Design review of a minibinder against Methanobrevibacter Cas2

The starting design is a 66-residue minibinder that lays two helices and a long, acidic connecting loop across the CRISPR-associated endoribonuclease Cas2 from Methanobrevibacter. All structures and binding outcomes here come from computational prediction, and none has been measured in an experiment.

Target sequence: MLTFVSYDISNNKTRTDLIKLLKHFGMHRIQKSLFSGDLDLSERMDLEGEFESYLSSEHDSIILFPMCENCKESIDITADTEINLPEDREFKII

Starting design: SDRYKEILKKHMLRIIDGLQKGAAAGSPEEWDDEDDDDDAPIKLTPEQVTEITKAMYDYLQAVLNS

Modelled complex:
Amino acid sequence: MLTFVSYDISNNKTRTDLIKLLKHFGMHRIQKSLFSGDLDLSERMDLEGEFESYLSSEHDSIILFPMCENCKESIDITADTEINLPEDREFKII
Amino acid sequence: SDRYKEILKKHMLRIIDGLQKGAAAGSPEEWDDEDDDDDAPIKLTPEQVTEITKAMYDYLQAVLNS
């Protein structure tokens, strides 16, 4: 599945480390802060599970999204605050 | 507040802007803290640029209307 990752990370070291992670998963740069790659479900879940460790500021964010017509509900947003808290007990503090 | 919507909007608008500017948007000289051991951006056809741009707007719309 063609997958995109966009990030906004303020800390320079943290941002460099995230870039190395994305390249390790075989992703390639499209824009300054946008990478793309072909990820299967297992790779995507592994990558998403790592994102929390790369948020160094409450303003940092990482978005992962697939490129397909039926995948709009599959967008994963990782930030240190989740205002929707639909499961309230599983929000992430990063 | 709708913080996730604000985050999504920020990212999607930035991506769209870069896509509209073409190859120049990815100038390596503007990328100050990245590891550039293999940083050439992949090249997109005009059709791919259009499709990705539309998808970003659709993602933004879908989330903001939820």

The binder's first helix lies on the target's strands, with Lys10, His11 and Arg14 making polar contacts around target Ser6 and Asp8. Its loop pairs acidic side chains with target Lys23 and Arg29, and its second helix covers a hydrophobic patch formed by target Phe4, Phe65 and Met67. Each mutant is made from and compared with the template, meaning the best design so far.

The first mutant is Y4W+G22Q+P41A. Binder Tyr4 rests on target Ile77 and binder Pro41 on target Ile30, while the glycine has no stable partner. Predicted binding is stronger, and this becomes the template. The tryptophan keeps target Ile77 and adds Ile83, Pro86 and Phe91, the alanine stays on Ile30, and the glutamine only grazes it. The larger ring probably helps by covering more hydrophobic surface, though its effect is not isolated.

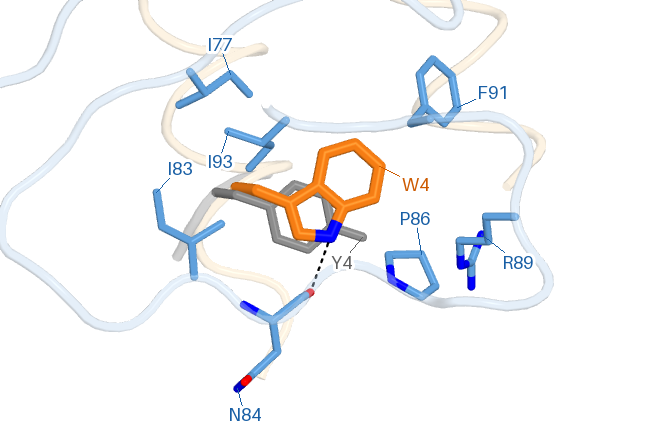
Y4W near target Ile77, Ile83, Pro86 and Phe91, with the old side chain gray, the new one orange and target residues blue. The close-ups each come from a single predicted structure, whose polar contacts are dashed; the text follows the consensus of the predictions, so the two can differ.

In D35I+D39W+Y59K, the aspartates being replaced form salt bridges with target Arg15 and Lys23. The tyrosine lies against target Phe65, Lys72 and Ile75 and hydrogen-bonds to the Pro66 backbone. The modelled interaction gets weaker. The binder shifts, both bridges go, and the lysine only brushes target Pro66. The tryptophan finds target Arg29, which apparently cannot offset the lost charge pairing and ring packing.

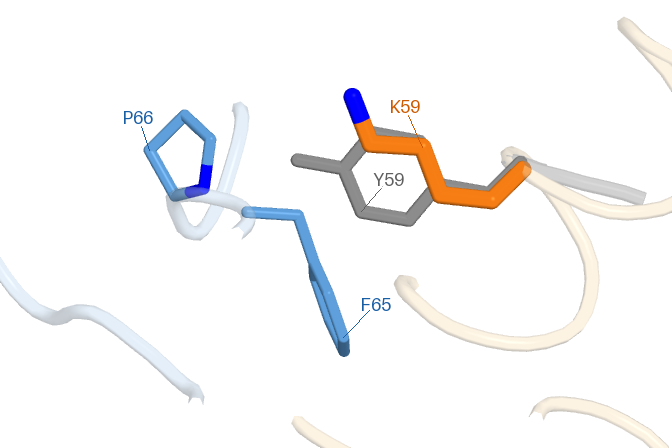
Y59K beside target Phe65 and Pro66, with the old binder laid onto the new pose.

R3N+D35W+Y59Q changes an arginine with no lasting contact, the aspartate paired with target Arg15, and the same tyrosine. It is predicted to bind worse. The tryptophan lies on target Arg29, Gln31 and Lys32, and the glutamine keeps target Lys72 and Ile75 but loses Phe65 and Pro66. Either the missing ring or the missing charge could be responsible.

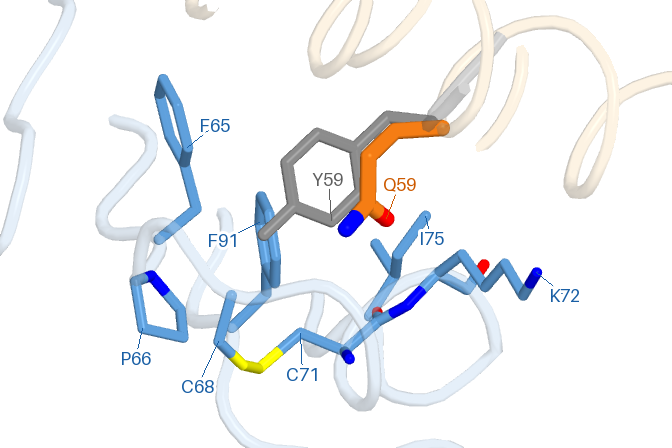
Y59Q among target Phe65, Pro66, Lys72 and Ile75.

Next, R3M+I7L+E51D alters the free arginine, an isoleucine resting on target Ser61, and a glutamate at the edge of target Met67. The result is a poorer predicted binder. Leucine keeps the contact with target Ser61, and neither other side chain holds a partner. These small differences do not explain the decline.

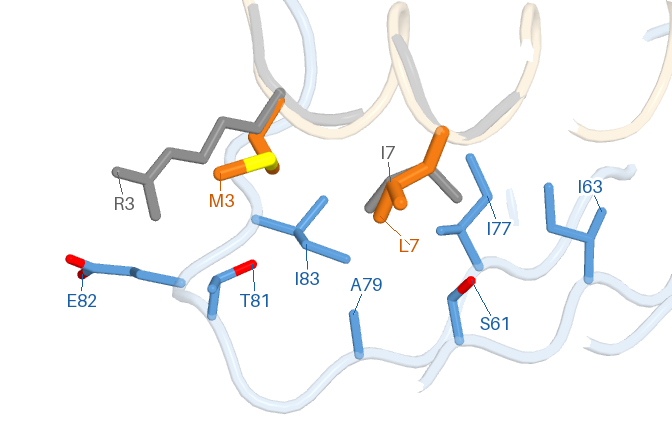
I7L and R3M near target Ser61, Ile63, Ile77 and Ile83.

Of the residues replaced in S1D+R3K+E34P, the serine skims target Asn84, the arginine is unengaged, and the glutamate pairs with target Arg15. Predicted binding weakens. None of the new residues has a steady contact, so losing the salt bridge is a plausible cause, and proline may also constrain the loop.

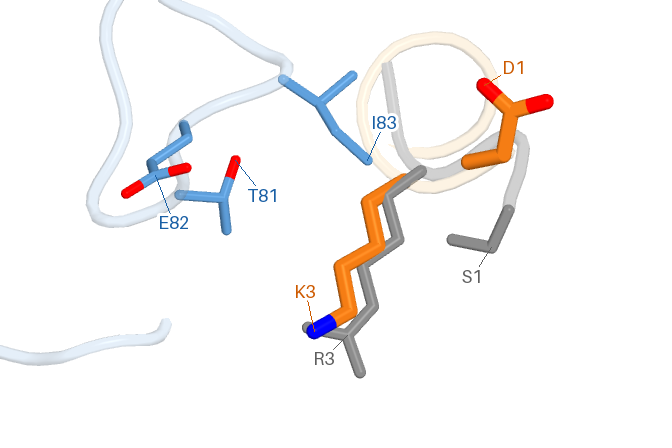
R3K and S1D beside target Thr81, Glu82 and Ile83.

L19T+I42Y+E51R edits two marginal contacts, with target Gln31 and Met67, and binder Ile42, which sits on target His28 and Ile30 and bonds backbone to backbone with Arg29. This mutant is predicted to bind worse. Tyrosine preserves the isoleucine's contacts and threonine gains a hydrogen bond to target Gln31, while arginine finds no partner. The cost may lie elsewhere, as binder Trp4 and Ala41 leave target Phe91 and Ile30.

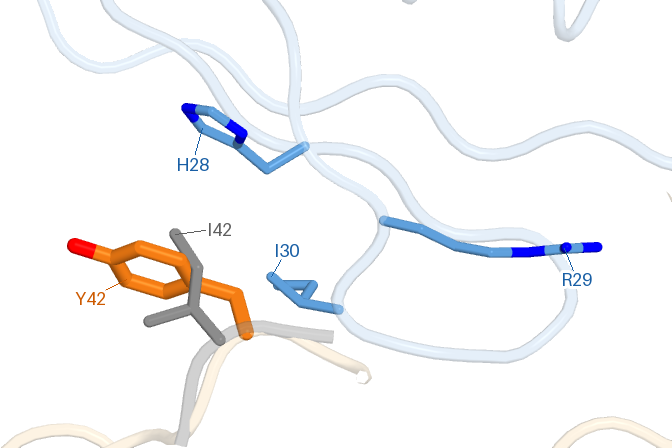
I42Y with target His28, Arg29 and Ile30, the old binder overlaid on the new pose.

W4V+L19T+D39E replaces the tryptophan spanning target Ile77, Ile83, Pro86 and Phe91, the leucine near Gln31, and the aspartate paired with Lys23. The modelled interaction weakens. Glutamate keeps the salt bridge and threonine again bonds to target Gln31, but valine reaches only Ile77. Reduced hydrophobic coverage is the likeliest reason.

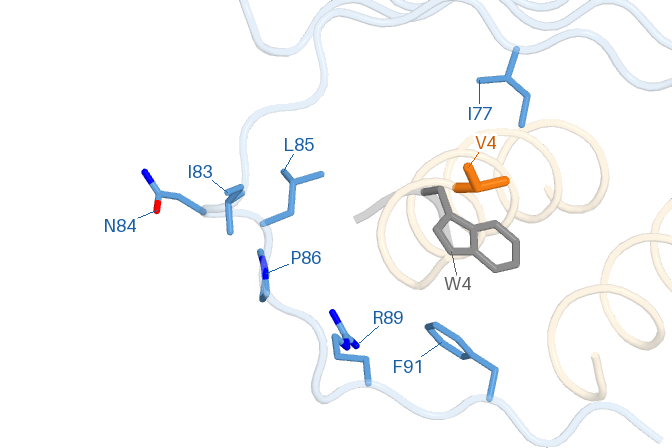
W4V near target Ile77, Ile83, Pro86 and Phe91.

In S1L+H11L+A41Q, the original serine skims target Asn84 and the alanine touches Ile30. Binder His11 hydrogen-bonds to target Ser6 and Ser61 while nestling against Tyr7 and Ile63. Predicted binding is far weaker. Binder Leu11 contacts target Ser6, Ile63 and Phe65 but cannot make those bonds. The pose moves, and binder Lys10 and Arg14 lose their links to target Asp8 and Ser6. A broken polar network probably outweighs the glutamine's new bond to the target Ile30 backbone.

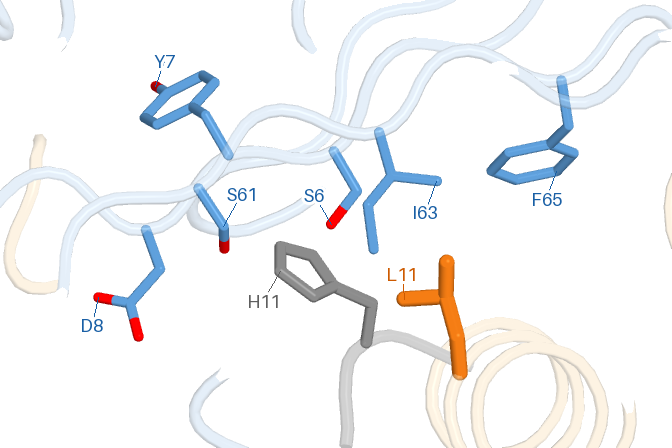
H11L among target Ser6, Ser61, Ile63 and Phe65.

K10F+I15L+E34L changes the salt-bridge partners of target Asp8 and Arg15, plus an isoleucine that lies on target Leu34 and Phe65 and bonds through its backbone to Gln31. It is a poorer predicted binder. Phenylalanine leans on target Asp8, binder Leu15 meets target Ser6 and Leu34, and the loop's new leucine is unengaged. Trading two charge pairs for nonpolar groups seems ill suited to these charged sites.

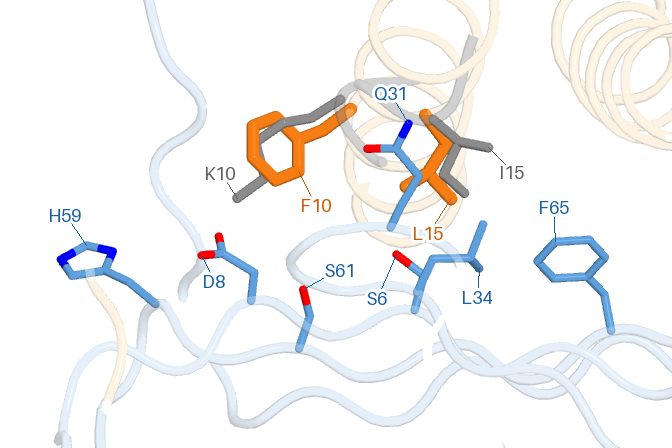
I15L and K10F near target Ser6, Asp8, Gln31 and Leu34.

With L8I+L19P+A62K, the edits fall on a leucine against target Ile75 and on residues just reaching target Gln31 and Lys72. The modelled interaction gets much weaker. Isoleucine and proline make only glancing contacts, and lysine has no steady one. The binder repositions, gaining loop salt bridges but losing ring contacts with target Phe65 and Phe91. Proline, which lacks a backbone amide hydrogen, may disturb the first helix.

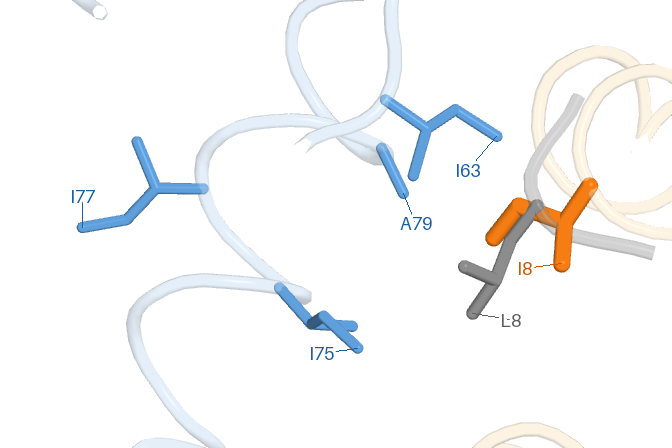
L8I beside target Ile63, Ile75 and Ile77.

R3H+E51Q+A55G replaces the free arginine and two neighbors of target Met67, the alanine seated on it and the glutamate grazing it. Binding is predicted to be worse. Histidine skims target Asp80, glutamine is unengaged, and glycine hardly reaches target Met67, which binder Ile52 also leaves. Glycine may both thin the packing and loosen the second helix.

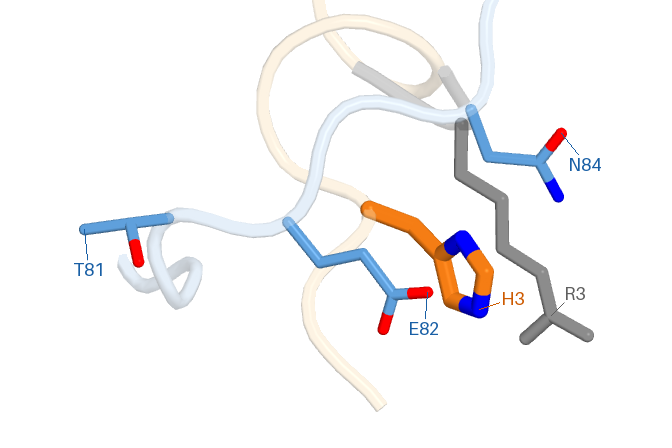
R3H near target Thr81, Glu82 and Asn84.

S1L+R14Y+Y59E involves the terminal serine near target Asn84, the arginine bonded to target Ser6 and the Tyr7 backbone, and the tyrosine on target Phe65. This is a far poorer predicted binder. In an altered pose, binder Tyr14 bonds instead to the backbone of target Lys32 and Ser33, glutamate scarcely reaches Lys72 and Ile75, and leucine is free. Disrupting an anchor on each helix may explain the size of the drop.

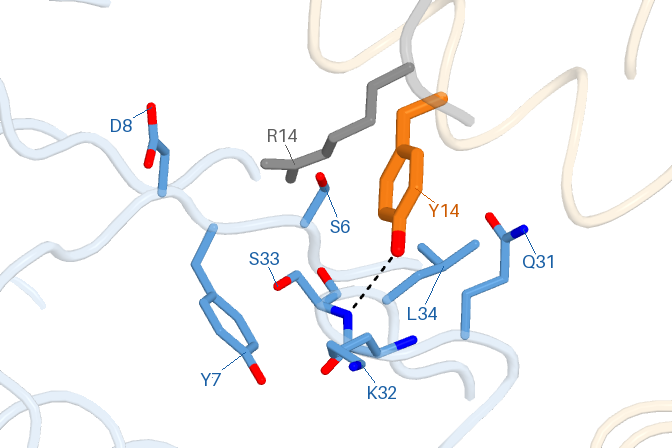
R14Y among target Ser6, Tyr7, Lys32 and Ser33.

In M12W+W31E+D37V, the outgoing methionine touches target Phe65, the tryptophan covers target Arg29, Gln31 and Lys32, and the aspartate pairs with target Lys23. Predicted binding is weaker. Binder Trp12 reaches target Phe65 and Ile75, but the pose changes and binder Tyr59 loses target Phe65 and Pro66. Both edited loop positions give up nearly all contact, so crowding and a looser loop are each plausible causes.

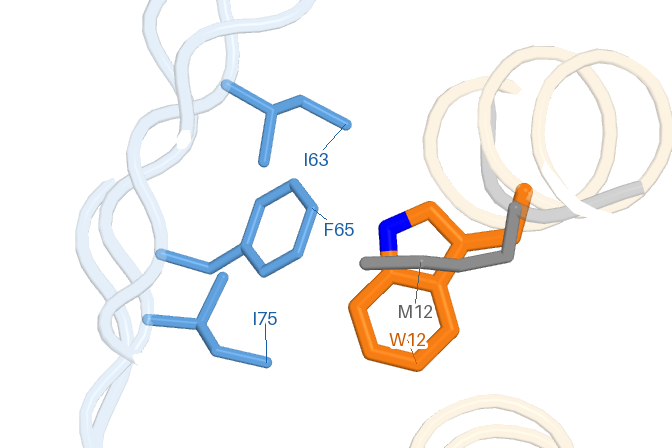
M12W beside target Ile63, Phe65 and Ile75.

L8F+E34D+A55F changes the leucine on target Ile75, the glutamate paired with target Arg15, and the alanine on target Met67. The modelled interaction gets stronger, and all three edits join the template. Binder Phe8 meets target Ile63 and Ile93, binder Phe55 spans target Phe65, Met67 and Lys72, and aspartate retains the salt bridge. The rings probably fill hydrophobic space well enough to offset binder Tyr59 losing its hydrogen bond, though no single edit can be credited.

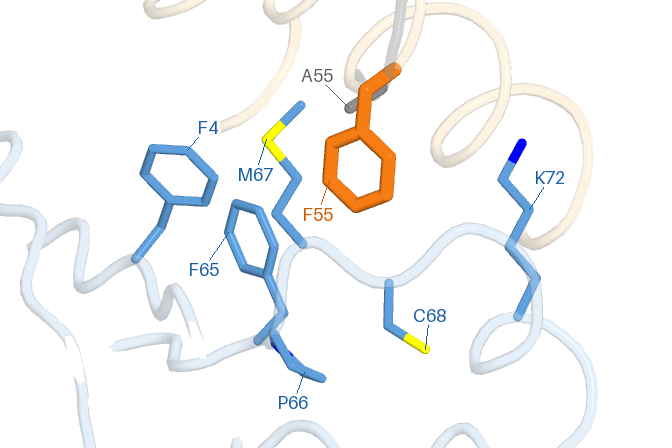
A55F among target Phe4, Phe65, Met67 and Lys72.

On this template, L19A+D38S+E51D alters light contacts with target Gln31 and Lys23 and a glutamate now resting on target Met67. The mutant is predicted to bind far worse. Alanine still brushes target Gln31, the other two disengage, and packing on target Phe4, Ile30 and Leu85 thins elsewhere. Aspartate is shorter and less suited to a helix, but the local contacts hardly account for so large a loss.

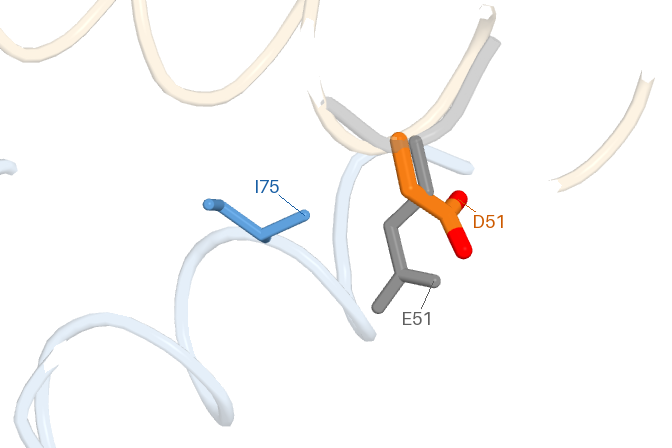
E51D with target Ile75, the old binder superimposed on the new pose.

H11W+G18H+D34W replaces the histidine bonded to target Ser6 and Ser61, a glycine near target Gln31, and an aspartate paired with target Arg15. Predicted binding is much weaker. The binder cannot be placed reliably, so no new contacts can be read. Tryptophan may be too bulky for the histidine's site and, like leucine, unable to reproduce its bonding.

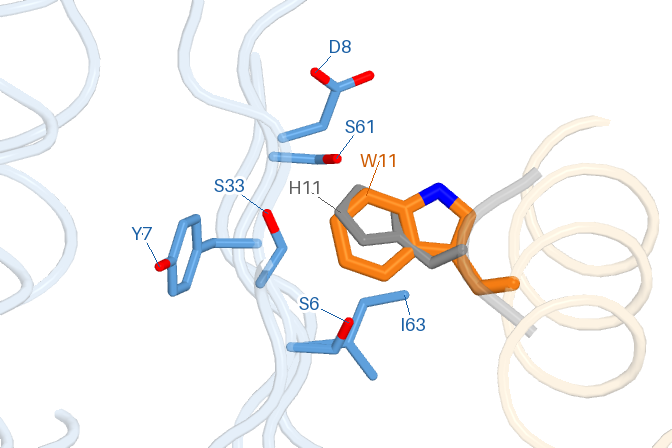
H11W with target Ser6, Tyr7, Ser61 and Ile63.

In R3V+K10I+F55H, the original arginine grazes target Glu58, the lysine pairs with target Asp8, and the phenylalanine spans target Phe65, Met67 and Lys72. A poorer predicted binder results. The pose shifts, with valine just reaching target Ile83, isoleucine unpartnered, and histidine keeping only Met67. The lost salt bridge and the smaller, more polar ring may both contribute.

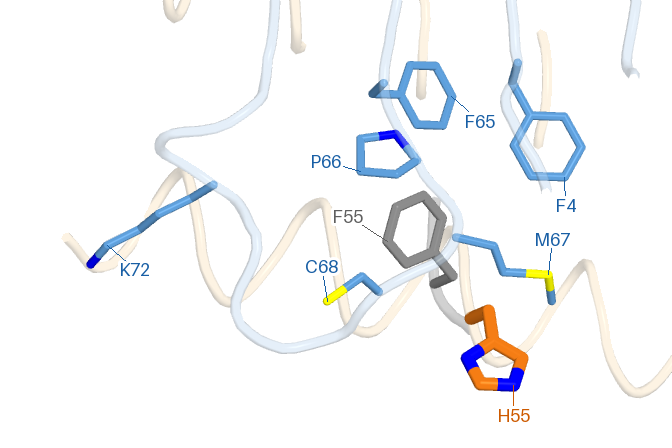
F55H among target Phe4, Phe65, Met67 and Lys72.

W4F+R14H+D58E edits the tryptophan now lying on target Leu85, Phe91 and Ile93, the arginine bonded to target Ser6 and Tyr7, and the aspartate paired with target Lys72. The modelled interaction is weaker. Phenylalanine touches only target Ile77, histidine skims Gln31 and Lys32, and glutamate loses the salt bridge. Shorter reach probably hurts at the first two sites, while charge alone seems insufficient at the third.

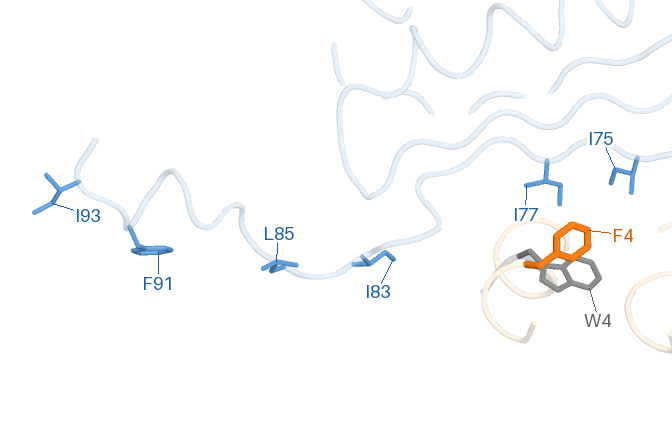
W4F near target Ile77, Leu85, Phe91 and Ile93.

S1V+M12S+D35L changes a free serine, the methionine on target Phe65, and an aspartate paired with target Arg15. It is predicted to bind much worse. Valine and serine hold no partner, leucine moves onto target Lys32, and binder Met56 leaves target Phe4. A gap in the hydrophobic packing, together with the lost salt bridge, is a reasonable explanation.

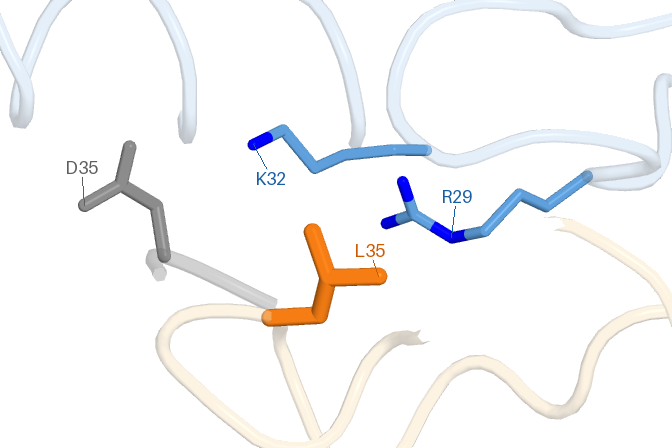
D35L beside target Arg29 and Lys32, with the old binder laid onto the new pose.

The best design overall carries Y4W+L8F+G22Q+E34D+P41A+A55F. It is a far better predicted binder than the start, and its interface is modelled with confidence.

Final design: SDRWKEIFKKHMLRIIDGLQKQAAAGSPEEWDDDDDDDDAAIKLTPEQVTEITKFMYDYLQAVLNS

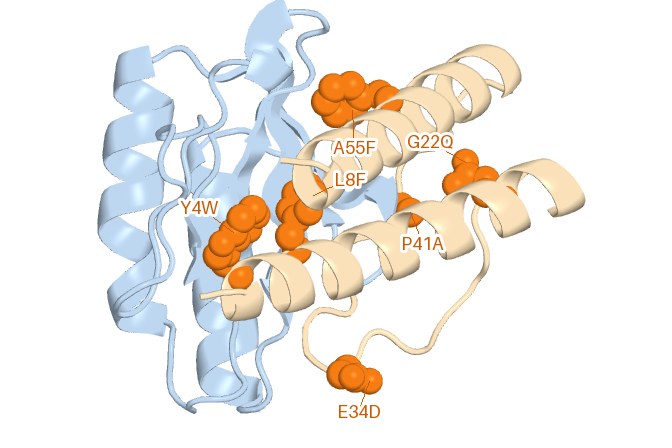
The whole final complex, with the target pale blue, the binder pale orange and side chains that differ from the start as orange spheres.

The predictions favor a polar center flanked by large hydrophobic side chains, although each preference is inferred from grouped edits. At the center, binder His11 bonds to target Ser6 and Ser61, binder Arg14 to target Ser6 and the Tyr7 backbone, and binder Lys10 pairs with target Asp8. Beside them, binder Trp4 and Phe8 supply broad rings for target Ile63, Leu85, Phe91 and Ile93. Binder Met12, Ile52, Phe55, Met56 and Tyr59 cover the patch of target Phe4, Phe65 and Met67, with large aromatic side chains favored at binder positions 55 and 59.

Around the edge, the predictions favor acids at binder positions 34, 35, 39 and 58, facing target Arg15, Lys23 and Lys72. Hydrophobic binder Trp31 and Ile42 hold the loop along target His28 to Lys32, and binder Glu51 is worth keeping, since every mutant that replaces it is a poorer predicted binder. The predictions argue against replacing the central polar residues, shrinking the hydrophobic anchors or making them polar, removing the paired acids, and introducing proline or glycine into the helices.